The target is the DUF2442 domain-containing protein from Rhizobium tropici, possibly one domain of a longer protein. The binder is a 76-residue minibinder built mainly from two helices. Every structure and every outcome here is computed, not measured, so any talk of binding is a prediction, and whether any of these designs binds in reality is unknown.

Target: MDMPRIERVTPTSNMTLAITWKGGAETSANLIGWIATGGELLAPLKSPDVWKTAAVADYGATVEWAGEDLAIDAYHLFQIAEEQRDFNAEDLRKWQEDIGLSNNEAADFLGVTLRTWKNYRAGAPVSHAVKMLLRASLRDPLLMHAHYRPRQNGRPKAA
Starting design: DEDEDEKVREKLRERKIKLKKELAELVAELEDAQARLAEASGSDAEEIEEEIEELEAQIDPRIRELSKVYMALYLQ

In the starting model, helix 1 brings a row of positive charge to an acidic patch. Binder Arg13 and Lys16 form salt bridges with target Asp69, and binder Lys20 pairs with target Asp58 and Glu64. Further along, binder Val27 and Leu30 join Ile59 of helix 2 around target Tyr59. Helix 2 then passes target Met3 and Ala61 through binder Ile63 and Arg64, and ends with Ser67, Tyr70 and Tyr74 near target Asp73, Trp34 and His76. Each mutant below is compared with the baseline, the best design so far.

The first mutant combines p.Leu30Phe in helix 1 with p.Arg64Lys in helix 2. It ranks lower, so the baseline stays. Phe30 still lies against target Tyr59, as Leu30 did, and Lys64 still covers target Met3. Binder Tyr74 even gains contacts with target Leu42 and Asp69. The contacts therefore don't explain the loss, and the two edits can't be separated.

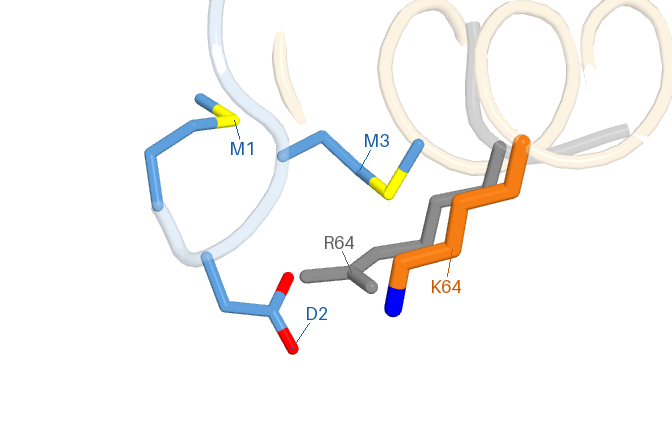
Close-up of p.Arg64Lys, with the old side chain in gray, the new one in orange and target Met1, Asp2 and Met3 in blue. Each close-up shows one of several predicted models, with close polar atoms joined by dashes; a bond that most other predictions lack is treated as absent in the text.

The next mutant carries p.Lys20Arg in helix 1 and p.Tyr70Lys in helix 2, and it is predicted to impair binding; the baseline is kept. Arg20 preserves the salt bridges to target Asp58 and Glu64. At position 70, the tyrosine ring had rested on target Thr62, Ala71 and Asp73. Lysine gains hydrogen bonds to Thr62 and the Ala61 backbone, plus a salt bridge to Asp73, but gives up the contact with Ala71. Perhaps the new polar contacts don't repay the lost aromatic surface.

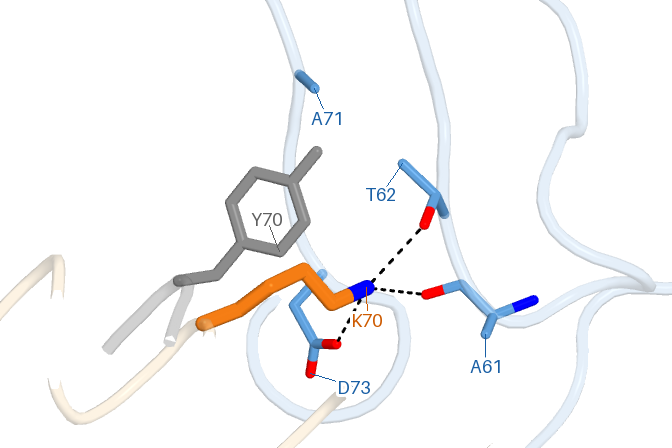
Close-up of p.Tyr70Lys beside target Ala61, Thr62, Ala71 and Asp73.

Now p.Arg13Lys in helix 1 is paired with p.Met71Gly in helix 2. This mutant ranks higher and becomes the new baseline. Lys13 keeps the salt bridge to target Asp69 but not the closer packing that Arg13 had. Position 71 has no steady target contact before or after. Nothing in the interface accounts for the gain, which belongs to the pair and not to either edit alone.

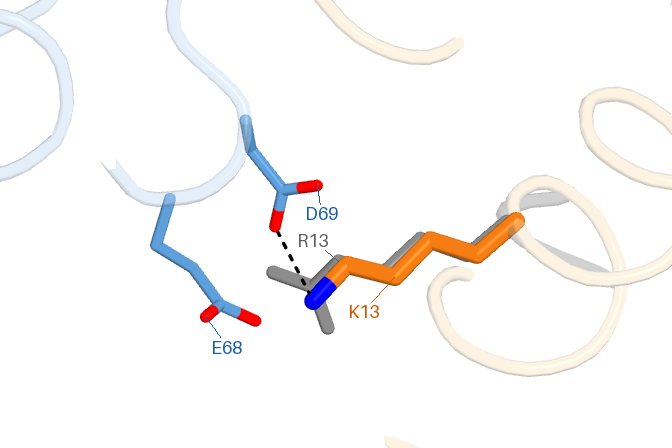
Close-up of p.Arg13Lys beside target Glu68 and Asp69.

Two neighbours in helix 2 change together in p.Ile63Val and p.Arg64His, and the result is expected to be a much weaker binder, leaving the baseline in place. Ile63 had touched target Arg5 and Ala61; the shorter valine reaches Met3 instead. Arg64 had packed on Met3 and hydrogen-bonded to the backbone of Met1, and histidine keeps only the packing. Binder Ile59 also loses target Tyr59. A plausible reading is that the smaller side chains fill this edge less well.

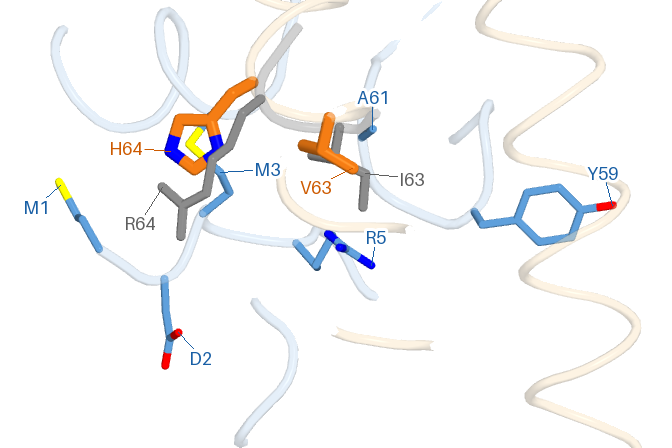
Close-up of p.Ile63Val and p.Arg64His beside target Met1, Asp2, Met3, Arg5, Tyr59 and Ala61.

With p.Leu30Asn in helix 1 and p.Tyr74Ile near the end of helix 2, the mutant shows a large predicted loss, and the baseline carries on. Asn30 swaps its packing on target Tyr59 for a hydrogen bond to it. Tyr74 had covered target Trp34, Asp73 and His76 while hydrogen-bonding to Asp73; isoleucine grazes only Trp34 and His76. Isoleucine has neither an aromatic ring nor a hydroxyl, which probably matters here, though the edits were made together.

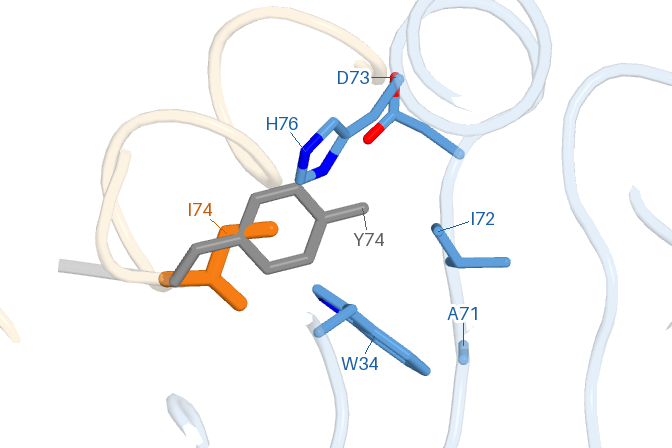
Close-up of p.Tyr74Ile beside target Trp34, Ala71, Ile72, Asp73 and His76.

The mutant with p.Lys16Arg in helix 1 and p.Glu49Gln in helix 2 ranks about level with the baseline, which is retained. Arg16 makes the same salt bridge to target Asp69 that Lys16 made, and position 49 has no steady target contact with either side chain. The likely reason is simple: the positive charge that meets Asp69 is conserved.

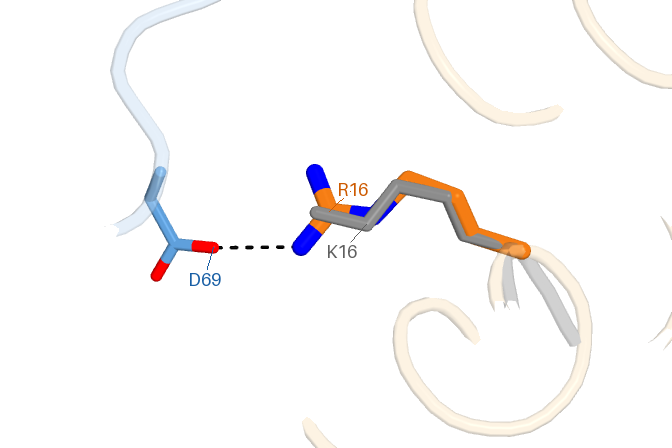
Close-up of p.Lys16Arg beside target Asp69.

Both edits fall in helix 1 in the mutant with p.Lys20His and p.Val27Trp. Binding is predicted to be strongly impaired, and the baseline remains. His20 still touches target Asp58 but loses the salt bridges to Asp58 and Glu64. Trp27 spreads over target Arg5, Tyr59 and Ala61, and the whole binder shifts: Lys16 lets go of Asp69, while Leu30 and Ile59 leave Tyr59. The bulk of tryptophan may not fit the original placement, but the loss of charge at position 20 could contribute too.

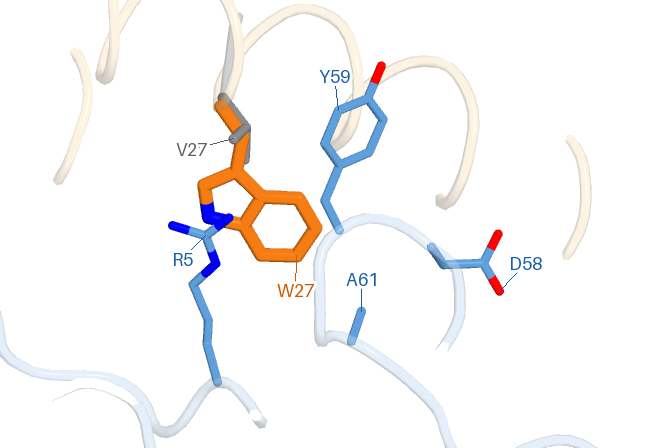
Close-up of p.Val27Trp beside target Arg5, Asp58, Tyr59 and Ala61, with the old binder laid onto the new pose.

Position 74 changes again in a mutant that joins p.Arg9Met in helix 1 to p.Tyr74Phe in helix 2. It ranks lower, and the baseline holds. Arg9 had only grazed target Leu41, and Met9 makes no steady contact. Phe74 stays on target Trp34 but loses Asp73 and His76. Since this edit removes just a hydroxyl, the missing hydrogen bonds to Asp73 are a reasonable suspect.

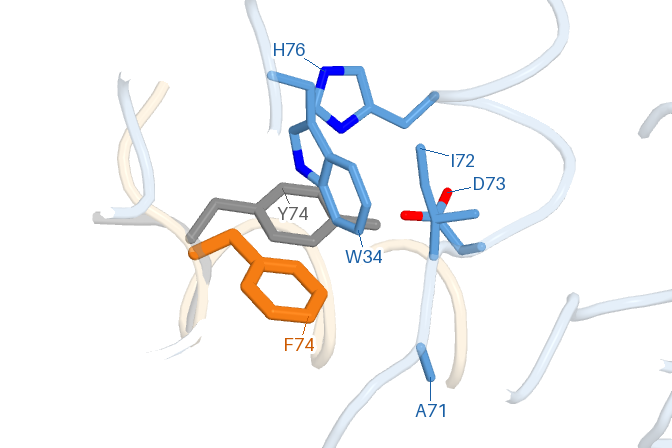
Close-up of p.Tyr74Phe beside target Trp34, Ala71, Ile72, Asp73 and His76.

Next come p.Leu30Ile in helix 1 and p.Leu66Phe in helix 2, a pairing with a large predicted loss; the baseline is unchanged. Ile30 loses its steady contact with target Tyr59. Phe66 touches more than Leu66 did, adding target Ala61 and Thr62 to Asp58, yet binder Ser67 drops its hydrogen bond to Asp73. The larger ring may crowd its surroundings, so extra contact at one position need not help the whole.

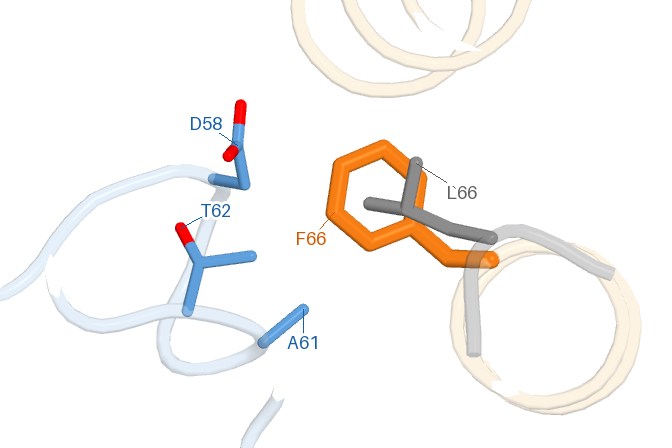
Close-up of p.Leu66Phe beside target Asp58, Ala61 and Thr62.

The following mutant has p.Tyr70Phe in helix 2 and p.Leu75Phe in the tail just after it. It is predicted to improve binding, and it becomes the new baseline. Phe70 keeps target Thr62, Ala71 and Asp73 and adds Ile72. Leu75 had no steady contact, whereas Phe75 packs on Trp34, Ile72 and His76. Binder Tyr74 gives up Asp73 and His76 and moves onto Leu41 and Leu42. The added aromatic contact probably favors this mutant, but the two edits share the credit.

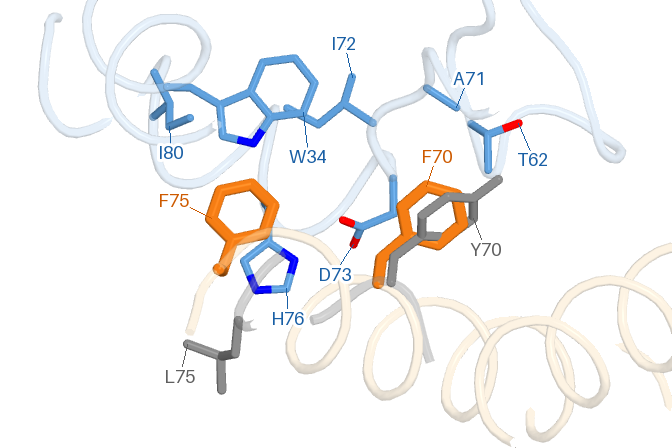
Close-up of p.Tyr70Phe and p.Leu75Phe beside target Trp34, Thr62, Ala71, Ile72, Asp73, His76 and Ile80.

Helix 1 takes p.Val27Ala and helix 2 takes p.Asp60Asn, and the mutant ranks about the same; the baseline is kept. Ala27 still rests on target Tyr59. Asp60 had no steady contact, while Asn60 hydrogen-bonds to the backbones of Met1 and Met3. Against that, binder Leu23 and Leu66 both leave target Asp58. The gains and losses may roughly cancel.

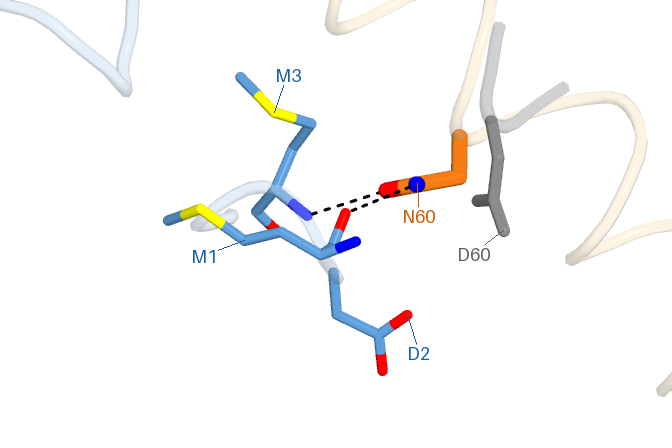
Close-up of p.Asp60Asn beside target Met1, Asp2 and Met3.

Here p.Asp60Asn returns, this time with p.Glu31Asp in helix 1, and again no real change is predicted, so the baseline stays. Position 31 makes no steady target contact with either acid. Asn60 now only brushes target Met3, without the hydrogen bonds seen in the previous mutant. Such slight contact fits the flat outcome.

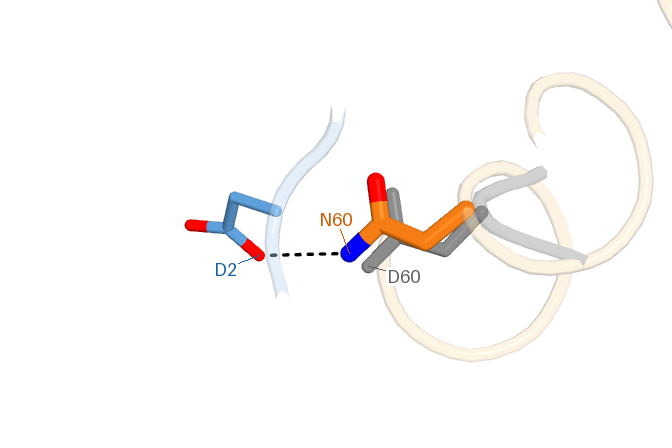
Close-up of p.Asp60Asn beside target Asp2.

When p.Val27Ala and p.Leu30Asn are made together in helix 1, the mutant is expected to bind about as well as the baseline, which is not replaced. Ala27 keeps its contact with target Tyr59, and Asn30 trades packing on that tyrosine for a hydrogen bond. Tyrosine offers both a ring and a hydroxyl, which may be why a polar partner is tolerated here.

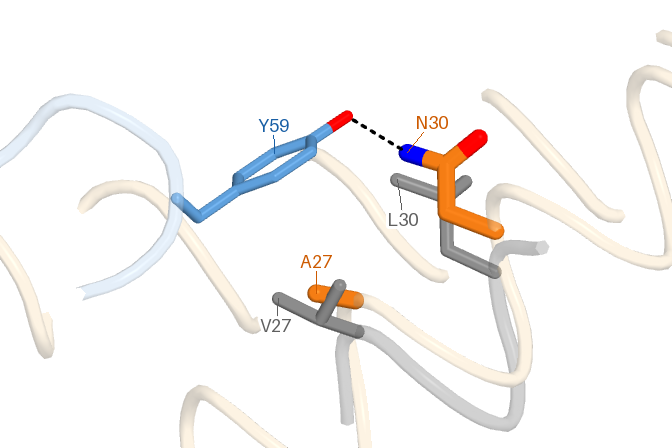
Close-up of p.Val27Ala and p.Leu30Asn beside target Tyr59.

In helix 2, p.Ile63Val is combined with p.Tyr74Glu. The mutant ranks far lower, and the baseline stands. Val63 keeps target Met3 and Ala61 but loses Arg5. Tyr74 had packed on Trp34, Leu41 and Leu42 and hydrogen-bonded to the backbone of Asp69; Glu74 is left with hydrogen bonds to Trp34 and His76. The salt bridges from binder Lys13 and Lys16 to Asp69 disappear as well. A negative charge is probably a poor substitute for an aromatic ring beside these leucines.

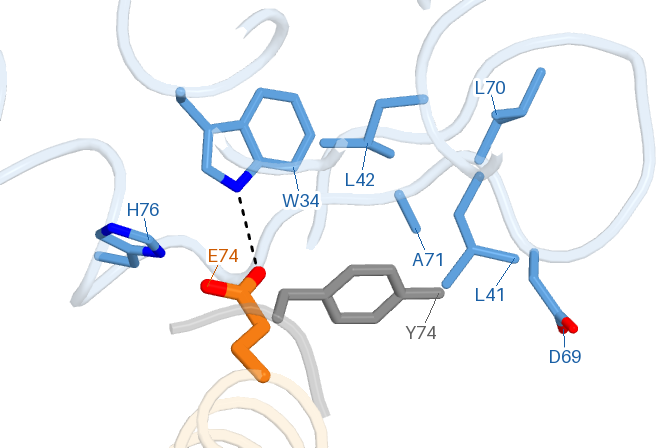
Close-up of p.Tyr74Glu beside target Trp34, Leu41, Leu42, Asp69, Leu70, Ala71 and His76.

The pair p.Val27Ala in helix 1 and p.Ser67Ala in helix 2 leaves the predicted ranking about where it was, and the baseline continues. Ala27 again stays on target Tyr59. Ser67 had hydrogen-bonded to Asp73; Ala67, with no hydroxyl, packs on Tyr75 instead. That exchange may be close to even, although binder Leu23 and Leu66 also lose Asp58.

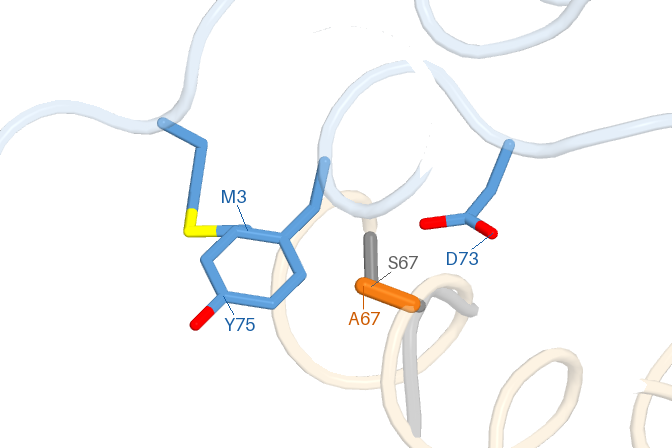
Close-up of p.Ser67Ala beside target Met3, Asp73 and Tyr75.

Another mutant holds p.Leu23His in helix 1 and p.Phe70Leu in helix 2, and it is expected to be a much weaker binder; the baseline is retained. His23 still packs on target Asp58 and adds a hydrogen bond to its backbone. Leu70 keeps only Asp73, losing Thr62, Ala71 and Ile72. The smaller, non-aromatic side chain probably covers too little of this strand surface, though the histidine can't be cleared of blame.

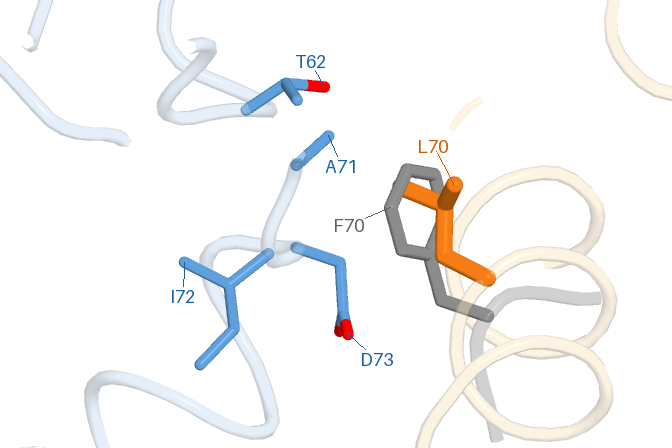
Close-up of p.Phe70Leu beside target Thr62, Ala71, Ile72 and Asp73.

Finally, p.Arg64Glu in helix 2 meets p.Phe75Met in the tail, with a predicted loss of binding, and the baseline is not displaced. Glu64 still packs on target Met3 but no longer hydrogen-bonds to the backbone of Met1. Met75 holds Trp34 and His76 but loses Ile72, and neighbouring Tyr74 stops packing on Trp34 and Leu42. Reversed charge and a lost ring are both possible causes.

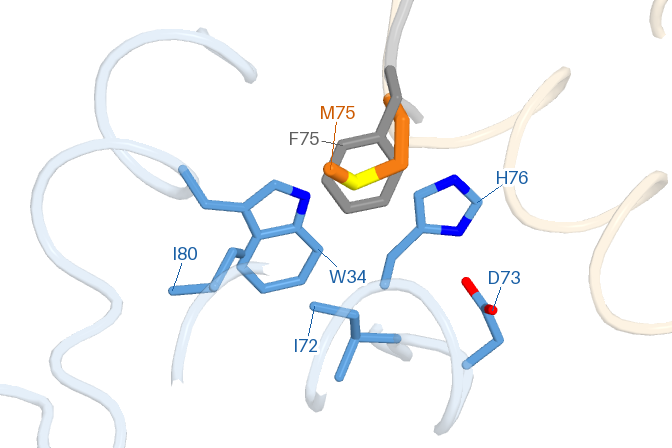
Close-up of p.Phe75Met beside target Trp34, Ile72, Asp73, His76 and Ile80.

The best design overall is therefore the mutant that added p.Tyr70Phe and p.Leu75Phe to p.Arg13Lys and p.Met71Gly. It ranks far higher than the starting design, and its interface is predicted with confidence.

Final design: DEDEDEKVREKLKERKIKLKKELAELVAELEDAQARLAEASGSDAEEIEEEIEELEAQIDPRIRELSKVFGALYFQ

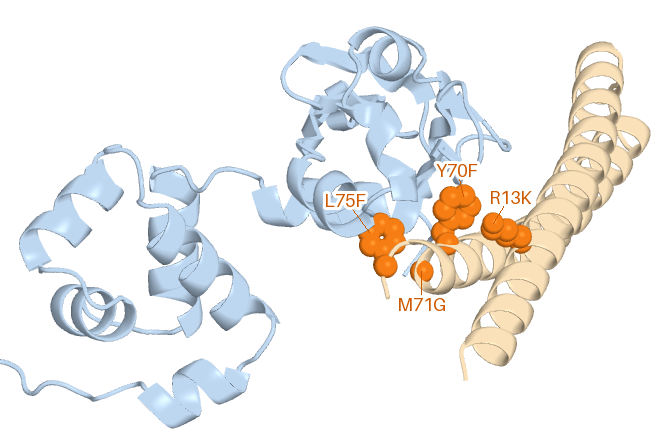
The whole final complex, with the target in pale blue, the binder in pale orange and the side chains that differ from the start as orange spheres.

For this target, the predictions favor positive charge along helix 1 at positions 13, 16 and 20, facing target Asp69, Asp58 and Glu64. Lysine or arginine serves at position 16; histidine at 20 loses the salt bridges, and its mutant fared badly. Around target Tyr59, position 27 tolerates alanine, while tryptophan came with a shifted pose. Position 30 is less clear: asparagine was harmless beside p.Val27Ala, but every other mutant changed there ranked lower.

The end of helix 2 wants aromatic side chains. Phenylalanine at 70 and 75 suits the surface formed by target Trp34, Thr62, Ala71, Ile72 and His76, and tyrosine is favored at 74, where isoleucine, phenylalanine and glutamate all appeared in lower-ranked mutants. Keeping Ile63 and Arg64 near target Met1, Met3, Arg5 and Ala61 also looks prudent, as does keeping Leu66 beside Asp58. Positions 49, 60 and 31 seem to matter little. What to avoid is shrinking or charging the aromatic end, or forcing bulk into helix 1 at position 27. Because edits were always made in pairs, these remain leanings, not proofs.